A nanobody against Dactylosporangium archease

The surface covered by the nanobody is mostly β-strand. On the target, an archease from Dactylosporangium, it comprises one strand running from R72 to A77, neighbouring strand segments at A109–T113 and A119–D121, the loop residue Q115, and a helix bearing E93, Y96 and L97. All structures and binding outcomes here are computed predictions, and none has been measured.

Target sequence (possibly a single domain): MPQEGFRRGFRRASGGQGPALISRPAAGYELLPHTADVMLTAWAPTAEACIEEAVRALVACFADVRAARPARMVGFACEPALDDELLVQVLEEAIYLLDTEDVVPVQVAVARTAQGGLAGDFGVIARSDVPLVGPLPKAVTRHGLRFARHSGQWRCQTVIDV

Starting nanobody: QVQLVESGGGSVQAGGSLRLSCAASGSIIDILLMGWFRQAPGKEREGVAALNIALKRTYYADSVKGRFTVSLDNAKNTVYLQMNSLKPEDTALYYCAAKDLKVRTDILSDDYNYWGQGTQVTVSA

Folding the sequences together gives this model.
């Protein structure tokens, strides 16, 4: 398995806030080194926002989308499931678009449906229109999959096969 | 099955306004996206506006941004298209459409699951 580490750091502009310099932004993501592939982690005040941050982390593994604007909007839905399975389904939707349409999600939003699933959209742009910064993701593994609320904050993690 | 019935079409002079209505009935619990489309004579049907119900998010074709507004009345299961500052180029047969998003879609593409029969809008110079 590759031992090459990814460059590490926050992908959100809103690093620490306030005078103590110890606070993290209310939402954000991070890429962490992993022996096999990339492990992503994300956090936010709501489960939905945390899923959105996880999509941003997935994209940040391979593309610099900071200056990107979407060319079109793609709607999707996820069937009712537990939150950790919903997280996987949304990440898999993003990988599917990359694999089959060669587009990159540069915007994402999700909301609960009345039945307990999700409805969402991706703002997408052609992969050829964004700078690549790493290997393309192949799959979401369920190794290390966690998604839970702790102390008023939602946090998730999962390993991405690249 | 979902049934969609449009109303509110008609004739108006350029600069005028119309409000279209789309009453939805039947098996609507699974509908997640509502759209308005139009087809002018000799042209392909094009997406005009759409509403993602759970996100409460609206989408517009560039040609209508700032002039048209889509909205939903949940109590009546009715989607509206408010059309202001109408131009002769807006003359078309307007369709309401609905999608369950079991298959992902480009929101303004015309691959929706259910369609109304359309209502005519005619804008004279």
């Amino acid at each position: 398995m590759p031992q090459e580490g990814f460059r590490r750091g926050f992908r959100r502009a809103s690093g620490g806030q306030g005078p103590a310099l110890i606070s993290r932004p209310a939402a954000g993501y991070e890429l962490l080194p992993h022996t096999a592939d990339v492990m992503l982690t994300a956090w936010a005040p709501t489960a939905e926002a945390c899923i959105e941050e996880a999509v941003r982390a997935l994209v940040a593994c391979f593309a610099d989308v900071r200056a990107a604007r979407p060319a079109r909007m793609v709607g999707f839905a996820c069937e009712p499931a537990l939150d950790d399975e919903l997280l996987v389904q949304v990440l898999e939707e993003a990988i599917y678009l990359l694999d089959t349409e060669d587009v990159v999600p540069v915007q994402v939003a999700v909301a609960r449906t009345a039945q307990g699933g999700l409805a969402g959209d991706f703002g997408v742009i052609a992969r050829s229109d964004v700078p690549l910064v790493g290997p393309l993701p192949k799959a979401v593994t369920r190794h290390g999959l966690r998604f839970a609320r702790h102390s008023g904050q939602w946090r998730c993690q999962t390993v991405i096969d690249v | 099955q979902v049934q969609l019935v449009e109303s509110g079409g008609g004739s108006v002079q350029a600069g005028g306004s119309l409000r279209l209505s789309c009453a939805a009935s039947g098996s609507i619990i699974d509908i997640l996206l509502m759209g308005w489309f139009r087809q002018a004579p000799g042209k392909e049907r094009e997406g005009v506006a759409a509403l993602n119900i759970a996100l409460k998010r609206t989408y517009y074709a560039d040609s209508v941004k700032g002039r048209f507004t889509v909205s939903l009345d949940n109590a009546k299961n009715t989607v509206y298209l408010q059309m202001n500052s109408l131009k002769p180029e807006d003359t078309a047969l307007y369709y309401c459409a609905a999608k369950d998003l079991k298959v992902r879609t480009d929101i303004l593409s015309d691959d929706y699951n259910y369609w109304g029969q359309g209502t005519q809008v005619t804008v004279s110079a």

Numbering is sequential along each chain and follows no antibody scheme. Every swap is in the binder, and each mutant is built on and compared with the baseline, the best design so far.

The first mutant combines V103→R and I107→V in CDR3. V103 has no lasting contact with the target, while I107 makes a backbone hydrogen bond to target M73 and lies against M73, V74 and G75. Predicted binding is much weaker. R103 only grazes the target, and V107 keeps the hydrogen bond but loses G75. The shorter side chain may cover the strand less well, though either swap could be responsible.

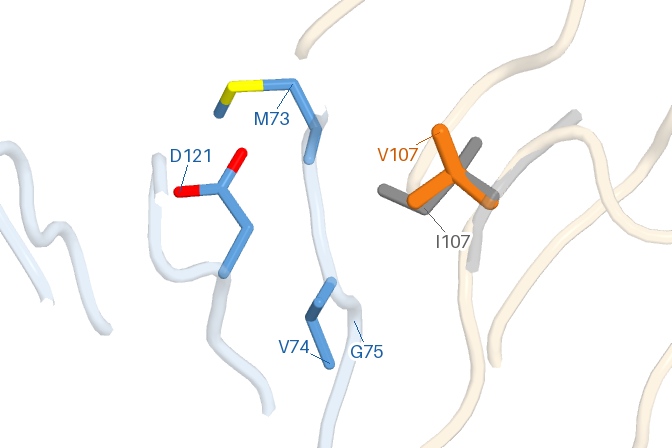
I107→V beside target M73, V74 and G75, with the old side chain gray, the new one orange and target residues blue. Each close-up shows one of several predicted models, with close polar atoms joined by dashes; the text follows the consensus of the predictions, so the two can differ.

V103→R now comes with T105→L. The backbone of T105 hydrogen-bonds to that of target G75. Predicted affinity is about the same, and the baseline stays. L105 keeps the bond, which needs no particular side chain, and R103 finds no partner. Since arginine is tolerated here, I107→V becomes the likelier cause of the earlier loss.

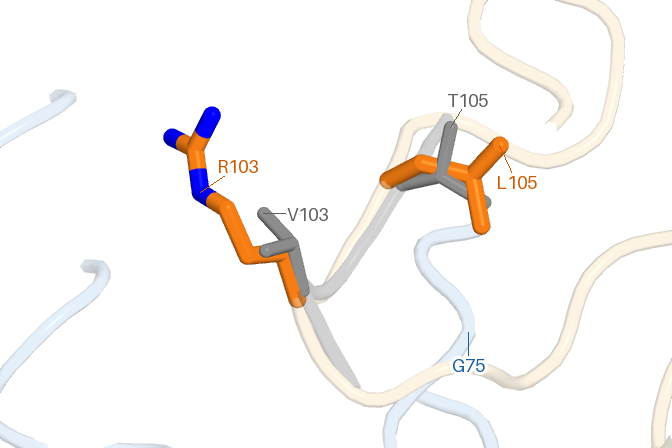
T105→L and V103→R, with target G75.

Next, R57→Y in CDR2 joins I107→F. R57 forms a salt bridge with target D121, and I107 lies along the M73–G75 stretch. By the model, this mutant is far less likely to bind. Its placement on the target is too uncertain for contacts to be read. Losing the positive charge or crowding the strand with a ring could each explain it.

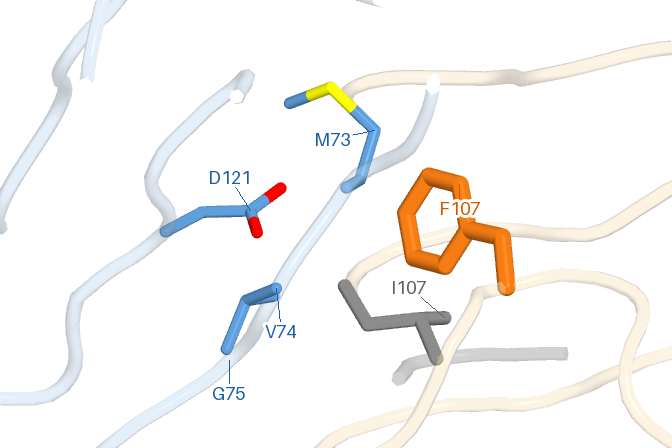
I107→F near target M73, V74 and G75.

The swaps L55→I and R104→S involve two separate patches. L55, in CDR2, rests on target A109, V110, A111, G120 and D121. R104, in CDR3, reaches across target V74, F76, Y96 and L97 and forms a salt bridge with E93. Predicted binding is essentially unchanged, so neither swap is kept. I55 covers the same patch, while S104 retains F76 and hydrogen-bonds to E93. A small polar residue apparently can serve at 104, at least alongside I55.

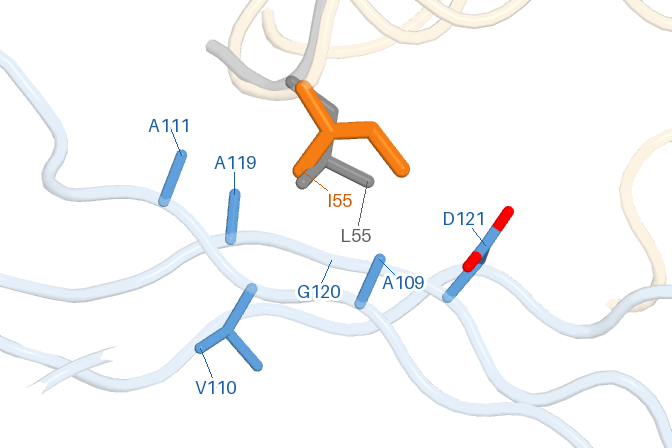
L55→I over target A109–A111, G120 and D121.

L32→Y in CDR1 is paired with D106→T in CDR3. L32 touches target T113, and D106 makes a salt bridge with target R72. Predicted affinity is lower. Y32 hydrogen-bonds to the target's G75 backbone and spreads over G75–A77 and A119, while binder L101 loses its hold on G75 and F76. T106 offers R72 only a neutral hydrogen bond. The ring may displace L101, and the lost charge pair may also cost something.

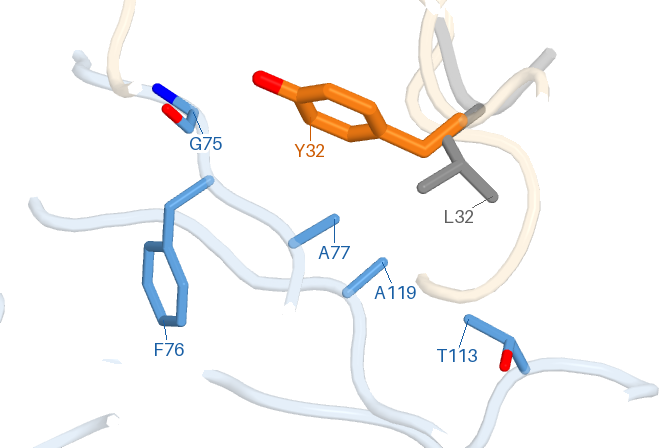
L32→Y among target G75, F76, A77, T113 and A119.

Another mutant carries R57→K and L101→H. R57 pairs with target D121, and L101, in CDR3, sits against target G75 and F76. It is predicted to bind much more weakly. K57 preserves the salt bridge, but H101 meets A77 instead of the leucine's partners, and binder R104 loses target F76. The more polar ring looks the likelier problem, as it leaves a hydrophobic contact unmade.

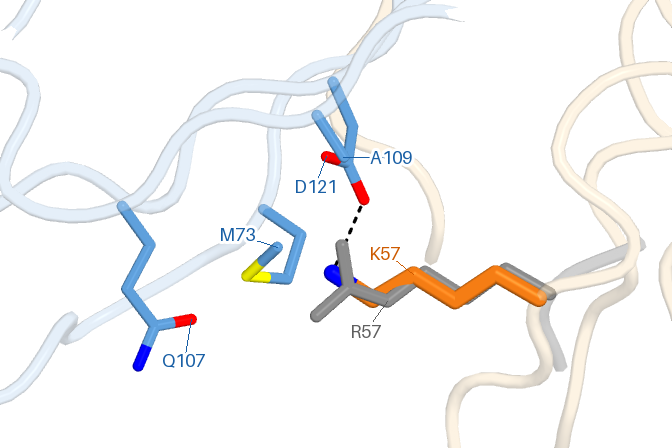
R57→K near target M73, A109 and D121.

I29→L in CDR1 goes with L55→Y. I29 makes a backbone hydrogen bond to target Q115, and L55 spans the patch from target A109–A111 to G120 and D121. Predicted affinity falls sharply. L29 merely brushes Q115. Y55 gains hydrogen bonds to D121 but leaves A109 and V110. This patch of small residues probably suits a compact aliphatic group better than a ring, although the swap at 29 may contribute.

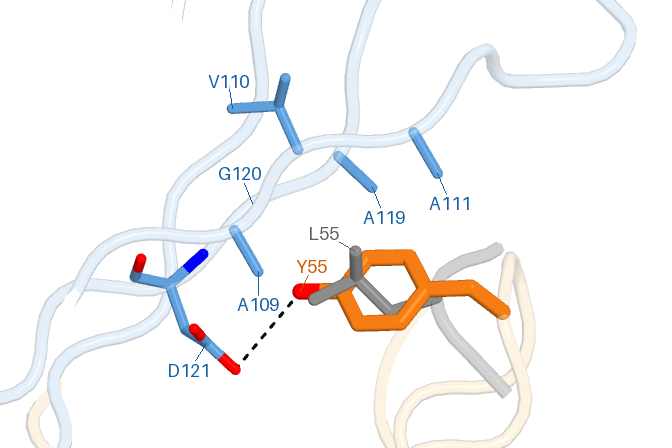
L55→Y by target A109–A111 and A119–D121.

Y59→R in CDR2 is tried with R104→K. Y59 leans on target M73 and D121 and hydrogen-bonds to the latter, while R104 extends to the helix and target E93. The model makes binding far less likely. K104 reproduces the arginine's contacts, whereas R59 keeps only M73, and binder I107 slips off target V74 and G75. That points toward the loss of tyrosine, whose ring and hydroxyl suit adjacent methionine and aspartate.

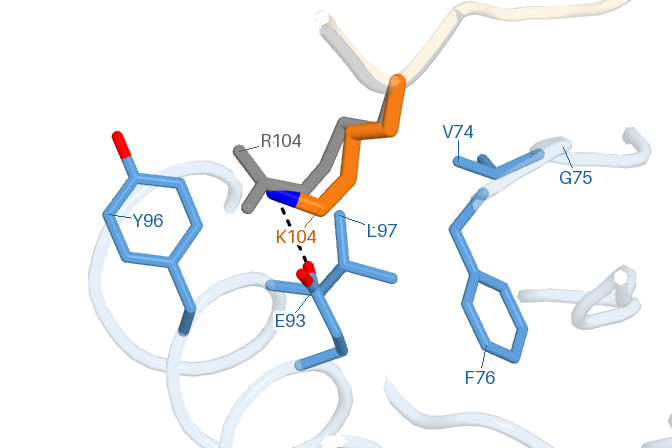
R104→K among target V74, F76, E93, Y96 and L97.

Within CDR2, L55→A accompanies R57→K. L55 covers the patch around target A111, and R57 pairs with target D121. Predicted binding is weaker by a wide margin. K57 again holds the salt bridge, but A55 makes only a faint contact with A111. A methyl group is probably too small to bury the surface that leucine and isoleucine cover.

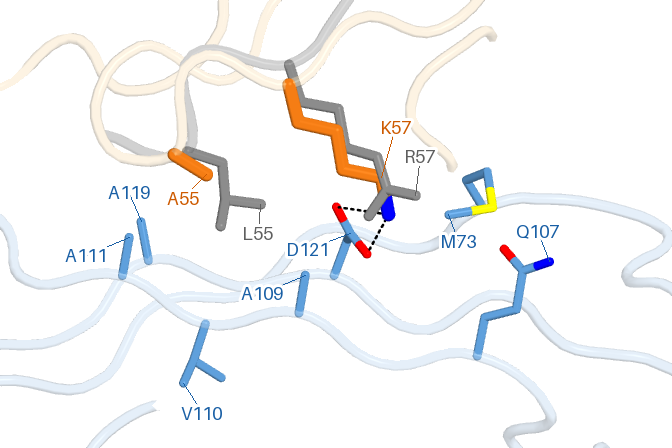
L55→A and R57→K, with target A109–A111 and D121.

R57→K is then combined with T105→L. R57 has its salt bridge to target D121, and T105 its backbone bond to target G75. Predicted binding is stronger, and this mutant becomes the baseline. K57 and L105 keep those same interactions, so the contacts do not explain the gain, and neither swap can be credited alone. The result does suggest that L101→H and L55→A drove the earlier losses in mutants carrying K57.

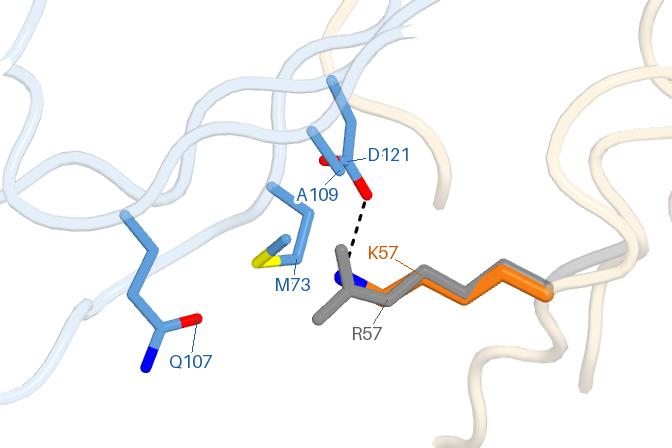
R57→K with target M73, A109 and D121 nearby.

On that baseline come K99→A and D110→P, both at CDR3 positions without persistent target contact. The mutant is predicted to bind more tightly, and both swaps are carried forward along with K57 and L105. A99 and P110 also stay clear of the target, while binder L32 adds a contact with target A119. Proline restricts the backbone, so the pair may help hold CDR3 in a suitable shape, but that is an inference and their effects cannot be separated.

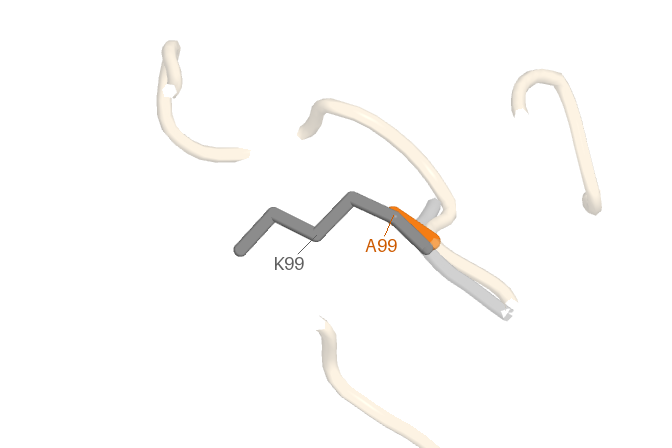
K99→A, with no target residue close enough to draw.

I29→F is coupled with D106→K. In this baseline I29 only skims target Q115, and D106 pairs with target R72. Predicted affinity is far lower. F29 makes a backbone hydrogen bond to Q115, but K106 puts a positive charge beside R72. Turning an attraction into a repulsion is the most plausible cause.

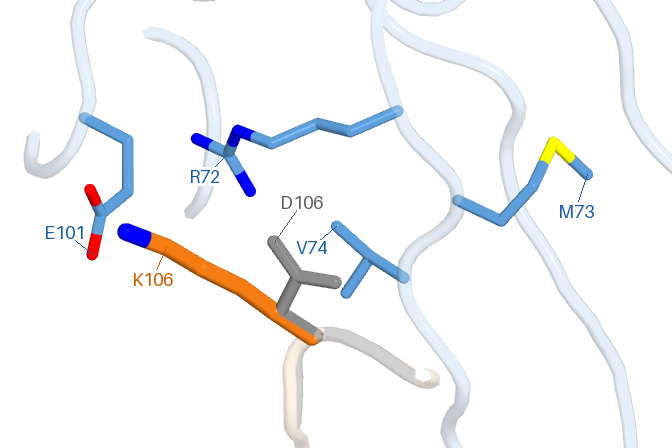
D106→K near target R72, M73 and V74.

R104→E and L105→S alter adjacent CDR3 residues. R104 lies over the target's hydrophobic residues between strand and helix and pairs with E93, and L105 is bonded through its backbone to target G75. This mutant is much less likely to bind, by the model. E104 brings its negative charge close to E93, S105 loses the backbone bond, and binder L101 comes away from target G75 and F76. Repulsion may push the loop off the strand, or serine may loosen it.

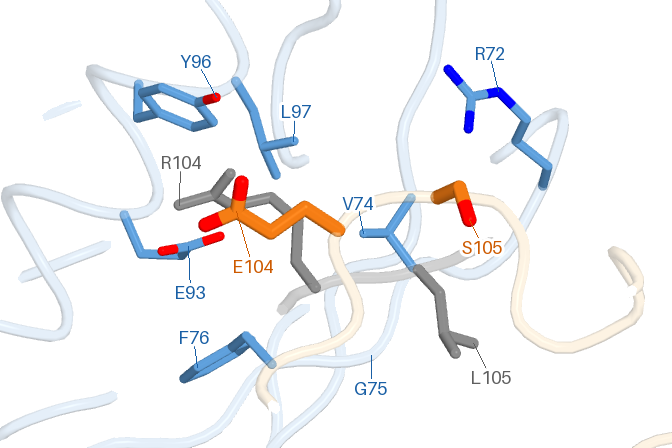
R104→E and L105→S, with target V74–F76, E93, Y96 and L97.

N52→D in CDR2 is made together with L101→I. N52 lightly touches target A119 and G120, and L101 rests against target G75 and F76. Predicted binding weakens greatly. D52 remains at the margin, while I101 shifts to A77 and binder R104 loses target F76, as happened with histidine. Isoleucine is as hydrophobic as leucine, so shape probably matters here, though the new charge at 52 could also hurt.

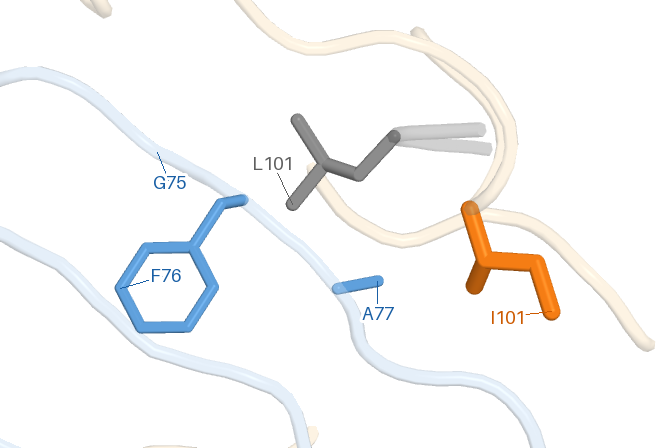
L101→I beside target G75, F76 and A77.

L101→Y is tested with D106→E. The leucine's partners are target G75 and F76, and the aspartate's is target R72. The model predicts much lower affinity. E106 maintains the salt bridge, but Y101 settles on A77, and binder R104 loses target F76 and L97. The ring seems unable to take leucine's place, although the longer acid is not cleared of blame.

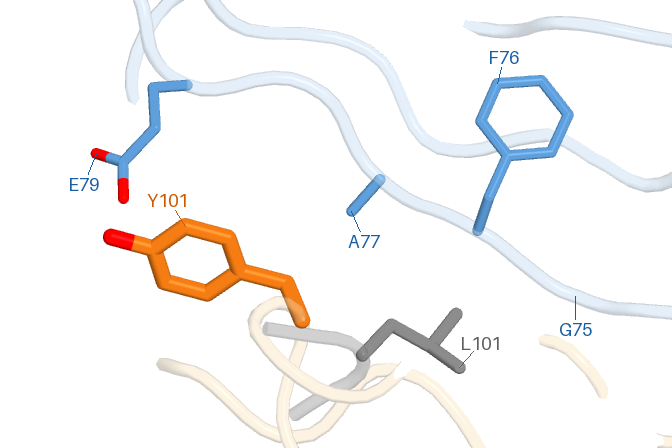
L101→Y near target G75, F76, A77 and E79.

Y59→H is paired with L101→F. Y59 contacts target M73 and hydrogen-bonds to D121, while L101 lies on target G75 and F76. Predicted binding is far weaker. H59 keeps M73 but loses D121, and F101 moves to A77 like the other replacements at 101. Both swaps give up contacts, and both probably contribute.

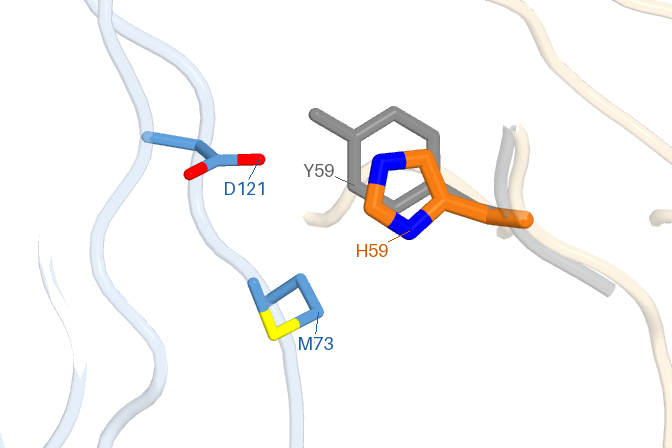
Y59→H beside target M73 and D121.

The best design overall carries R57→K, K99→A, T105→L and D110→P. Its predicted binding is stronger than that of the starting nanobody, and its interface is modelled with confidence.

Final nanobody: QVQLVESGGGSVQAGGSLRLSCAASGSIIDILLMGWFRQAPGKEREGVAALNIALKKTYYADSVKGRFTVSLDNAKNTVYLQMNSLKPEDTALYYCAAADLKVRLDILSPDYNYWGQGTQVTVSA

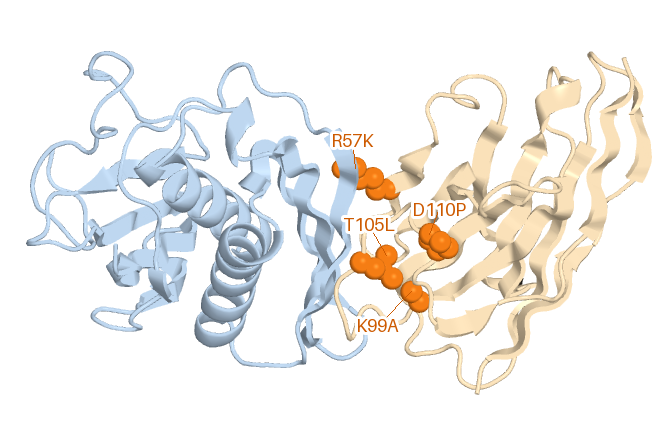
The final complex, with the target pale blue, the binder pale orange and side chains that differ from the start as orange spheres.

Because swaps came in pairs, preferences at single positions are inferences. The predictions favor a CDR3 that runs along the target's R72–F76 strand, with backbone hydrogen bonds from binder 105 to G75 and from 107 to M73. They favor isoleucine at 107, leucine or threonine at 105, and leucine at 101 against target G75 and F76. An acid at 106, best supported as aspartate, complements target R72. Position 104 faces target E93 and suits arginine, with serine apparently tolerated.

In CDR2, the predictions favor leucine or isoleucine at 55 over target A109–A111, with lysine or arginine at 57 and tyrosine at 59 sharing target D121. In CDR1, leucine at 32 covers target T113 and A119. Away from the contacts, alanine at 99 and proline at 110 are favored together. The changes to avoid, on these predictions, are like charges facing target R72 or E93, rings at binder 32, 55, 101 or 107, shorter side chains at 55 or 107, isoleucine at 101, and loss of the hydrogen bond from 59 to target D121.